# Editing a minibinder against a bacterial HIT domain protein

The target was a bacterial protein containing a HIT (histidine triad) domain. Its binding site spanned several strands and adjoining loops, mixing hydrophobic side chains with histidines and charged residues.

Target sequence: MIDFNQIPKERIIFNNELFFIIKDKFPVSPGHLLIISKGIKKDFFELSLEEKEKLPKMIDKAKQLIKQEYNPDGYNIGMNCGDSAGQTVFHFHCHIIPRYKGDMDNPRGGVRGVIPSKRKY

The starting minibinder, 90 residues long: MSKKYTAYPLISIYRKGEGGVADEQLLEPMEGEAKDEKELKKFLEEALKKAEKIVEKLEKKLGSKNWIYVVDLFLEDEEGNLYHVAEVIR

Backbone model:
């Protein structure tokens, strides 16, 4: 017997017809969220036109939800598309990773750090 | 009167130990109908079983030494409400 009053509901924080937003189970930083497509899409490039047009609003919503509980100083936003980019399970998800002053010694480079030897410039 | 539901099984893979980078896969949604809680439980158990079989196949291919496999089951009702109804970690 499934009892909805006994099931924790904290993982899902937003839901609409195209996407839902969940907390990452093993967050990179406090407040790390995932935007997940409900449609079966391998990556960003497989998203429908409507999904692509709606994604920026989902990113804005994710930031809004993070700020309800956290006070980040910045964000990294990213998607892995294809196995050579680190995608191991093929379903669209967009990472929203809050950043905080002092969370690393030298954050310069940002997303360049996907290739660690090229991050610094 | 039966109500329509959609189950969304999500498989996540995490590296064991420190800071493994996970990726996530939402499996094909399962649609069903249930007239009461008993039928809804049966539907959700079938959805979970399907996802766990896929995790077993992934575990055989990728191994379990360095990876954690998580199945999260989400349920959407006719009104568009989404619930996190089960979680299995292997």
């Amino acid at each position: 017997m499934i009892d909805f009053n006994q099931i924790p509901k904290e993982r899902i924080i937003f839901n609409n017809e195209l996407f839902f937003i969940i907390k990452d189970k093993f967050p990179v930083s406090p407040g790390h969220l995932l935007i997940i497509s409900k449609g079966i899409k391998k990556d960003f490039f497989e998203l429908s036109l409507e999904e692509k047009e709606k994604l920026p609003k989902m990113i804005d919503k994710a930031k809004q939800l993070i700020k309800q509980e956290y006070n980040p100083d910045g964000y990294n936003i990213g998607m892995n598309c294809g196995d050579s980019a680190g995608q191991t399970v093929f379903h669209f998800h967009c990472h929203i990773i809050p950043r905080y002053k002092g969370d690393m010694d030298n954050p310069r480079g940002g997303v360049r750090g996907v290739i660690p030897s090229k991050r610094k410039y | 009167m039966s109500k329509k539901y959609t189950a969304y099984p999500l498989i996540s893979i995490y590296r064991k130990g420190e800071g493994g980078v996970a990726d996530e896969q939402l499996l094909e949604p399962m649609e069903g109908e249930a007239k009461d809680e008993k039928e809804l439980k049966k539907f959700l158990e079938e959805a979970l079983k399907k996802a766990e079989k896929i995790v077993e196949k992934l575990e055989k291919k990728l191994g379990s030494k360095n990876w954690i496999y998580v199945v999260d089951l989400f349920l959407e009702d006719e009104e568009g409400n989404l619930y996190h109804v089960a979680e299995v970690i292997r």

All structures and binding outcomes here came from computation, and none was measured. Each candidate was made from, and compared with, the best design so far, called the parent.

## The binder's strands and first helix

The variant with glutamate in place of Tyr8 and tryptophan in place of Lys41 was predicted to engage the target far less strongly than the parent. Binder Tyr8 had rested against target Lys38, and binder Lys41 against target Met1. The candidate could not be placed reliably, so it was unclear whether the lost aromatic ring, the added bulk or the altered charge mattered.

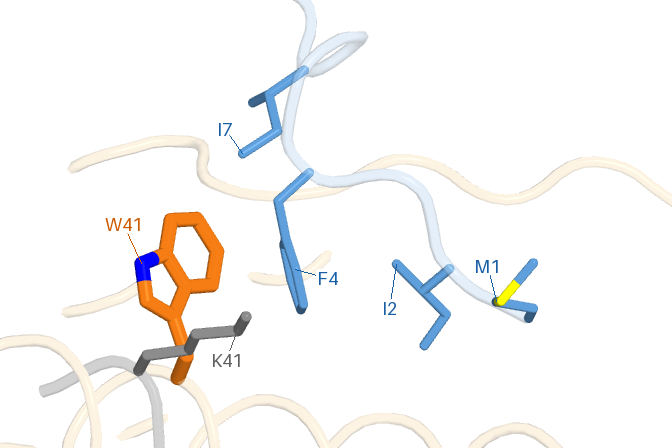
Tryptophan (orange) in place of binder Lys41 (gray), with target Met1, Ile2, Phe4 and Ile7 in blue. Only one of the repeated predictions is pictured each time, with dashes for its possible hydrogen bonds; some don't hold up in repeat predictions, and the text doesn't count them.

Isoleucine in place of both Asp23 and Glu37, with arginine in place of His84, was worth a look because it impaired predicted binding. Binder Asp23 had hydrogen-bonded to target His93 and the backbone of target Thr88 and Val89, which an isoleucine side chain cannot do. Binder His84 had lain against target Arg11, where another arginine might be repelled. No dependable pose emerged to test either idea.

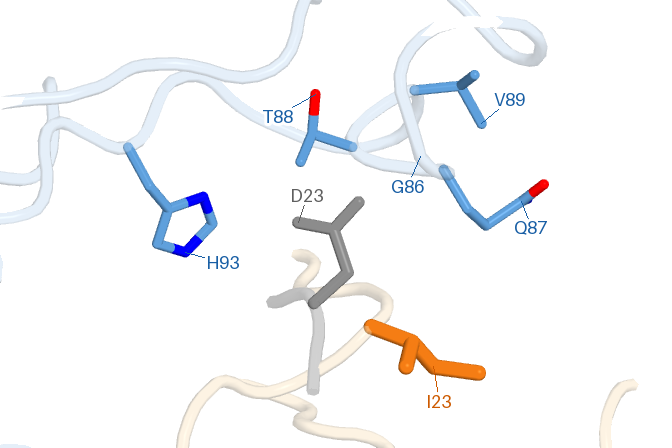
Isoleucine in place of binder Asp23, with target Gln87, Thr88, Val89 and His93.

For the candidate with glutamate in place of Leu10 and valine in place of Glu37, computed binding was far weaker than the parent's. Binder Leu10 had packed against target Ile36, while binder Glu37 had no consistent partner. Putting a charge on a hydrophobic patch was plausibly costly, though the new pose was uncertain.

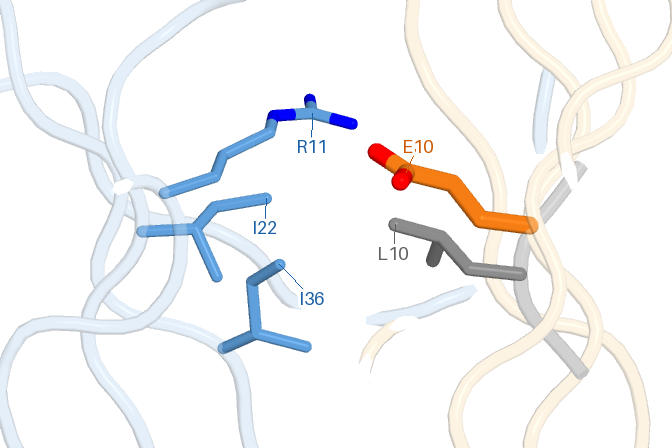
Glutamate in place of binder Leu10, with target Arg11, Ile22 and Ile36.

With methionine in place of Glu76 and tyrosine in place of Asn81, the binder was modelled as engaging less strongly than the parent. Binder Glu76 had formed a salt bridge with target Lys38, which methionine only grazed, and the tyrosine lost the asparagine's faint contact with target Asn15. New backbone hydrogen bonds from binder Gly20 and Val21 apparently did not offset these and other losses.

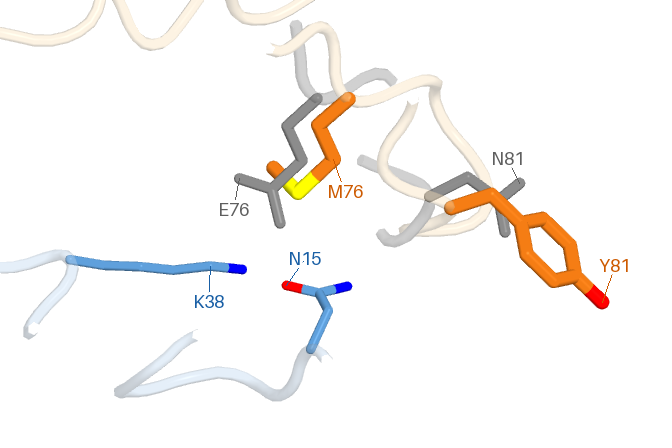
Methionine in place of binder Glu76 and tyrosine in place of binder Asn81, with target Asn15 and Lys38.

Phenylalanine in place of Leu26, valine in place of Asn81 and tyrosine in place of Leu82 together greatly impaired predicted binding. Binder Leu26 had sat among target Phe20, Ile36, Lys38 and His91, and binder Leu82 against target Ile12, Asn15 and Phe20. Aromatic rings may have been too large for these spots, but no trustworthy arrangement was found.

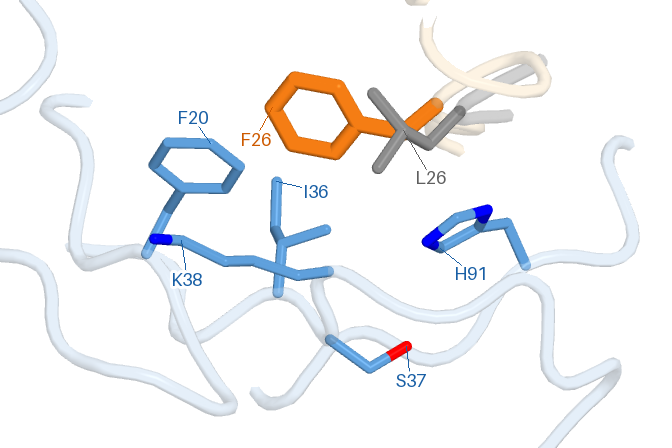
Phenylalanine in place of binder Leu26, with target Phe20, Ile36, Lys38 and His91.

Next came phenylalanine in place of Leu10 and arginine in place of Glu87, a candidate whose expected binding was far weaker than the parent's. Its pose was unresolved. Arginine reversed the charge that had paired binder Glu87 with target Lys25, and phenylalanine may have crowded target Ile36. The starting design remained the parent.

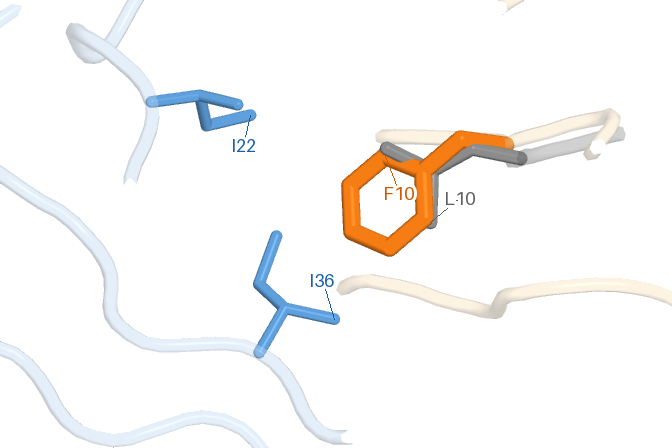
Phenylalanine in place of binder Leu10, with target Ile22 and Ile36.

## The loops flanking the binder's second strand

The variant with serine in place of Pro9 and proline in place of Gly19 was predicted to engage the target more strongly than the parent. Binder position 9 made no lasting contact before or after, but Pro19 packed against target Val28, where glycine had offered nothing. Binder Gly20 and Val21 gained backbone hydrogen bonds to target Phe26 and Asp24, respectively. Proline may have stiffened the loop in a useful shape, although neither edit was tested alone. Both were carried forward.

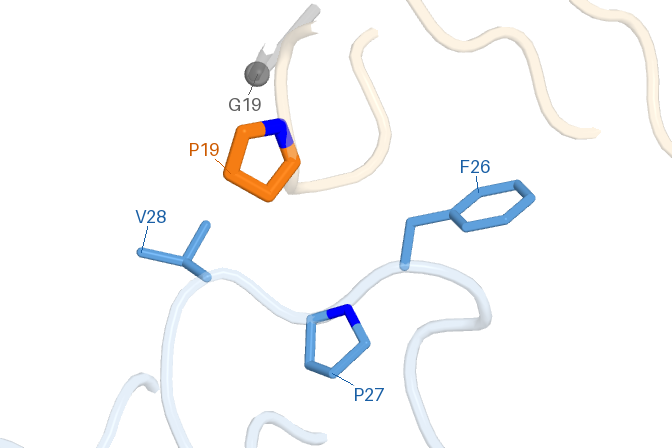
Proline in place of binder Gly19, with target Phe26, Pro27 and Val28.

Glutamine in place of Tyr8, with threonine in place of Leu26, sharply reduced computed binding. In this parent, binder Tyr8 leaned on target Lys38, and binder Leu26 on target Lys38, Ile40 and His91. The smaller, more polar replacements probably offered too little packing surface, but the complex was too uncertain to show it.

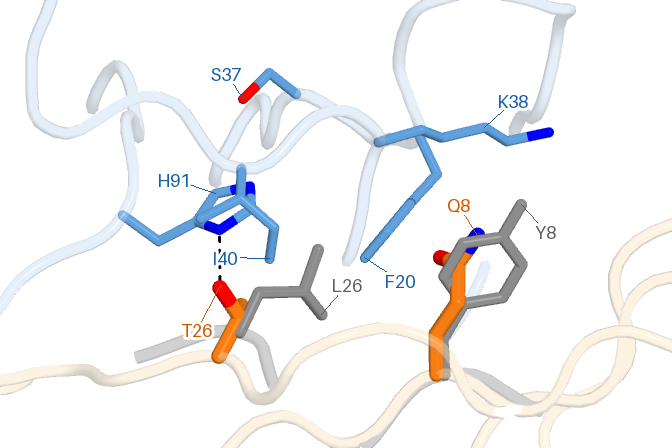
Threonine in place of binder Leu26 and glutamine in place of binder Tyr8, with target Phe20, Lys38, Ile40 and His91.

For methionine in place of both Gly20 and Val70, modelled binding was far weaker than the parent's. Binder Gly20 had bonded backbone to backbone with target Phe26, whereas methionine merely brushed target Val28. Binder Met70 reached target Lys25, but binder Tyr14 lost its hold on that lysine. The loop may have depended on backbone angles that glycine adopts most easily.

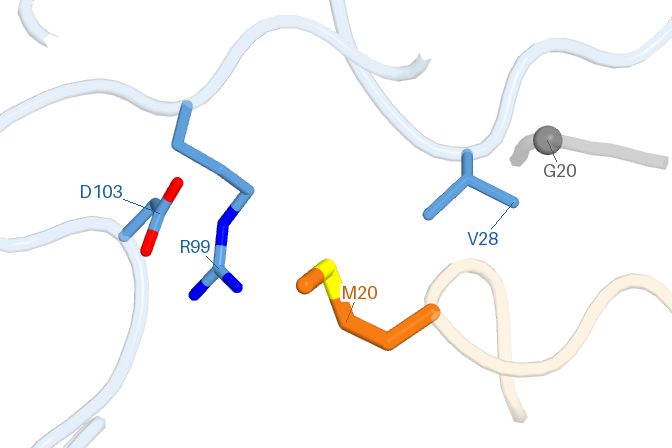
Methionine in place of binder Gly20, with the old binder overlaid on the new pose and target Val28, Arg99 and Asp103 drawn.

The candidate with alanine in place of Leu26 and isoleucine in place of Leu27 was expected to engage less strongly than the parent. Alanine gave up the packing on target Lys38 and Ile40 and scarcely reached target His91, which also lost its backbone bond to binder Glu24. Binder position 27 only skimmed target Ile40 either way, so the shortened side chain at 26 seemed the likelier cause.

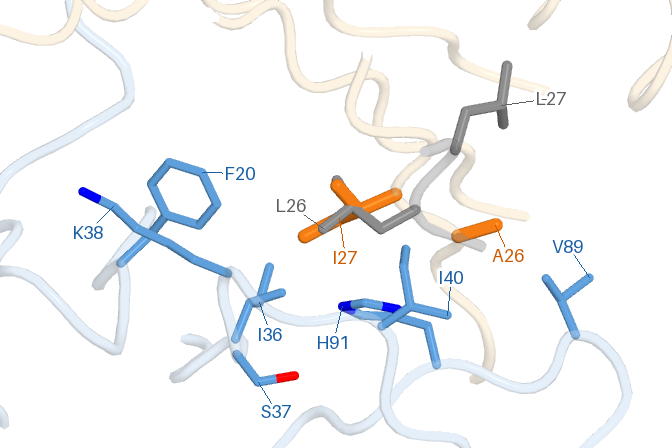
Alanine in place of binder Leu26 and isoleucine in place of binder Leu27, with target Lys38, Ile40 and His91.

Leucine in place of Pro19, methionine in place of Leu27 and glutamine in place of Leu48 deserved a look because they weakened predicted binding. Binder Met27 gained packing on target Phe20, Ile40 and His91, while binder position 19 moved from target Val28 to Phe26. However, binder Val21 lost its contacts with target Asp24 and Leu34. A looser loop, or a polar glutamine in the helix away from the interface, may have outweighed the gains. The parent stayed.

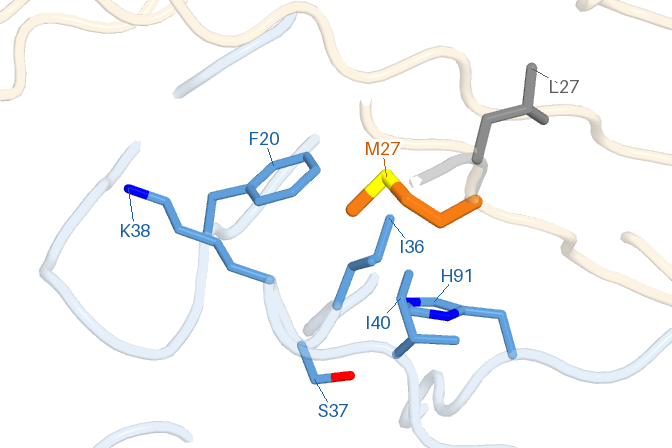
Methionine in place of binder Leu27, with target Phe20, Ile40 and His91.

## The second strand and its surroundings

With leucine in place of Tyr8, isoleucine in place of Gln25 and lysine in place of Tyr83, computed binding was stronger than the parent's. Binder position 8 traded packing on target Lys38 for a light touch on target Phe20. Binder position 25 left target Val89 and just reached target Phe90 and His91, while binder position 83 stayed at the fringe of target Ile12. These contacts did not explain the gain. All three edits were kept.

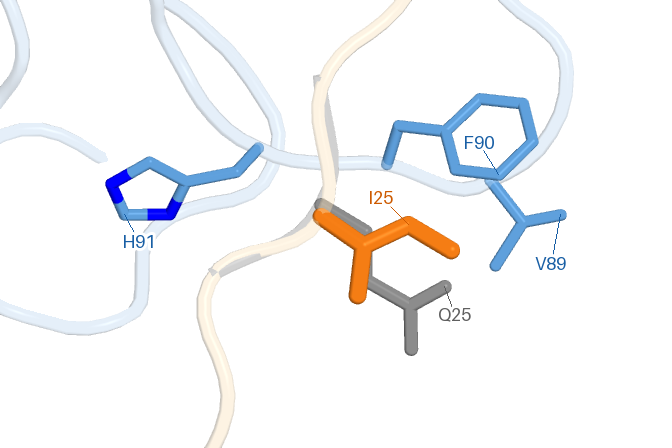
Isoleucine in place of binder Gln25, with target Val89, Phe90 and His91.

The variant with methionine in place of Ile13, histidine in place of Glu24 and tryptophan in place of Glu37 was predicted to engage less strongly than the parent. Each added packing, on target Val89, Leu34 and Phe4 respectively. But binder position 24 lost its backbone bond to target His91, and the binder loop lost contacts with target Asp24, Phe26 and Val28. Extra hydrophobic contact seemed a poor exchange for that network.

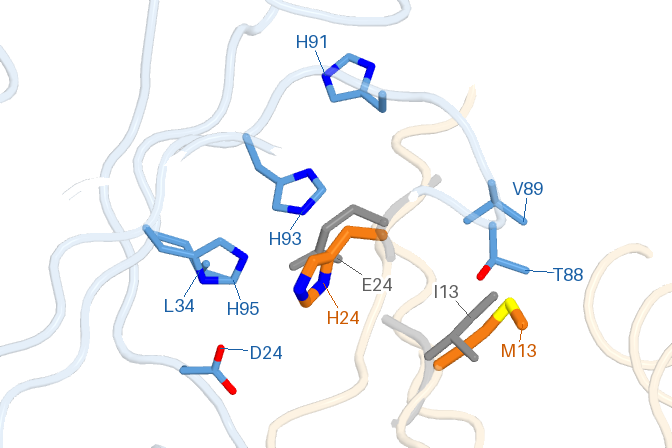
Histidine in place of binder Glu24 and methionine in place of binder Ile13, with target Leu34, Val89, His91 and His93.

Proline in place of Val21, glycine in place of Asp23 and glutamate in place of Leu82 severely impaired modelled binding. No reliable pose remained, and any of the edits could have contributed. Proline lacks a backbone NH, and binder Val21 had used its backbone to bond with target Asp24. Glycine removed a side chain that had lain against target Gln87 and Phe90, and glutamate brought charge to a position facing target Ile12 and Phe20.

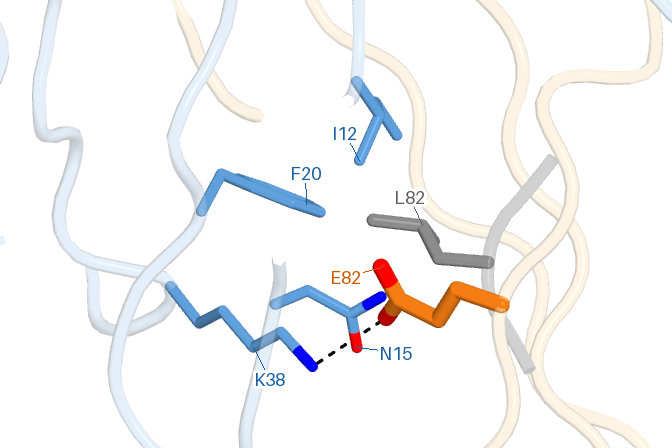
Glutamate in place of binder Leu82, with target Ile12, Asn15, Phe20 and Lys38.

For glutamine in place of Glu24 and serine in place of Leu58, expected binding was stronger than the parent's. Binder Gln24 kept the backbone bond to target His91 and the packing on target His93, while binder position 58 had no stable contact in either design. Elsewhere, binder Val21 gained a backbone bond to target His95 and binder Glu28 met target Ile40, though binder Leu10 left target Ile36. Removing a negative charge may have helped, since binder Glu24 had been near target Asp24 in the starting design, but that proximity had already gone. Both edits were carried forward.

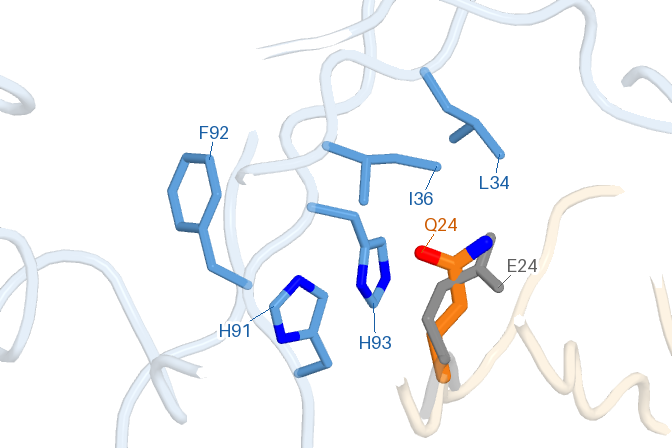
Glutamine in place of binder Glu24, with target Leu34, Ile36, His91 and His93.

The candidate with glutamine in place of Tyr14 and aspartate in place of Glu28 was predicted to engage far less strongly than the parent. Binder Tyr14 had lain across target Asp24, Lys25 and Phe26, hydrogen-bonding to the aspartate and the lysine's backbone. Glutamine kept only the phenylalanine contact, and binder residues 19 to 21 lost contacts too. Binder Asp28 still met target Ile40, which pointed to the missing tyrosine as the probable cause.

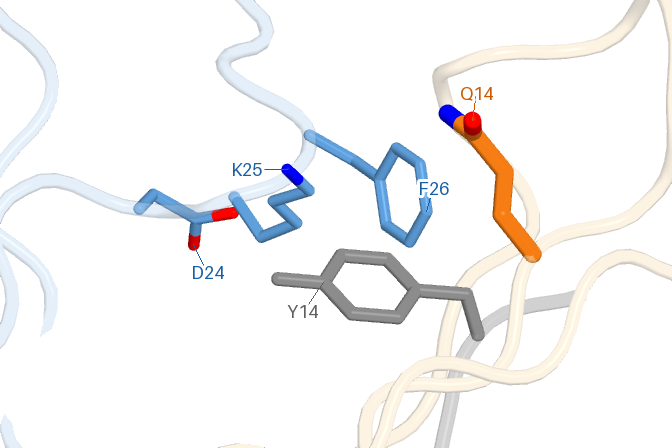
Glutamine in place of binder Tyr14, with target Asp24, Lys25 and Phe26.

Valine in place of both Ala22 and Ile54 left predicted binding about where it was. Binder position 22 stayed in marginal contact with target Asn80 and His93, and binder position 54 stayed out of the interface. Binder Val21 lost its bond to target His95 without evident cost. The parent was retained.

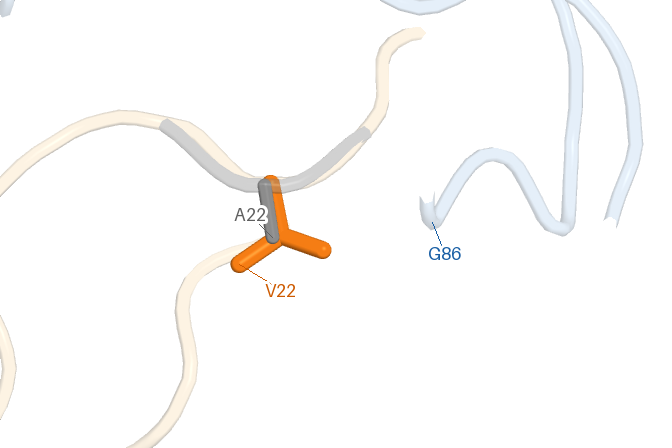
Valine in place of binder Ala22, with target Gly86.

## The interface as a whole

The best design was the candidate that added Gln24 and Ser58 to the inherited Leu8, Ser9, Pro19, Ile25 and Lys83. It was predicted to bind far better than the starting design, with a confidently modelled interface.

Its sequence: MSKKYTALSLISIYRKGEPGVADQILLEPMEGEAKDEKELKKFLEEALKKAEKIVEKSEKKLGSKNWIYVVDLFLEDEEGNLKHVAEVIR

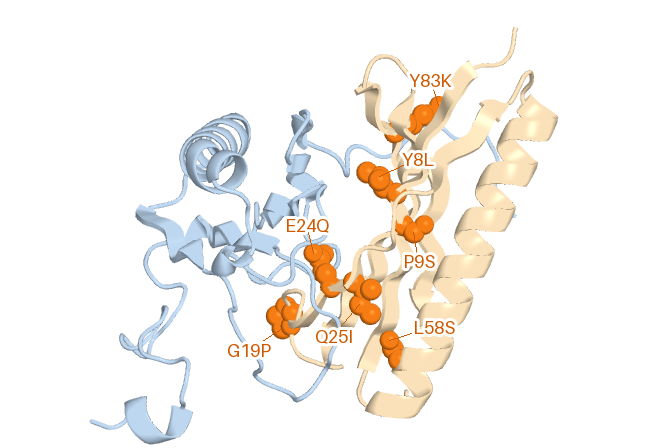
The final complex, with the target in pale blue, the binder in pale orange and side chains that differ from the start as orange spheres.

Every candidate combined edits, so preferences at single positions remained inferences. The predictions favored a binder fitted closely to the target loop from Asp24 to Val28. On the binder, that meant a hydrogen-bonding aromatic ring at Tyr14, a rigid Pro19, glycine at 20 and an available backbone at Val21. A neutral glutamine at binder position 24 suited the backbone pairing with target His91.

They also favored hydrophobic side chains of matching size: binder Leu26 against target Lys38, Ile40 and His91, and binder Leu82 with the unedited Phe74 over target Ile12 and Phe20. Acidic residues complemented the target's positive charges, with binder Asp72 meeting target Arg11, binder Glu76 meeting target Lys38, and binder Glu87 meeting target Arg11 and Lys25.

The predictions argued against neutralizing or reversing those salt bridges, putting charges or aromatic rings at binder positions 10 and 82, enlarging or shrinking binder Leu26, and adding packing at the expense of the loop's backbone hydrogen bonds.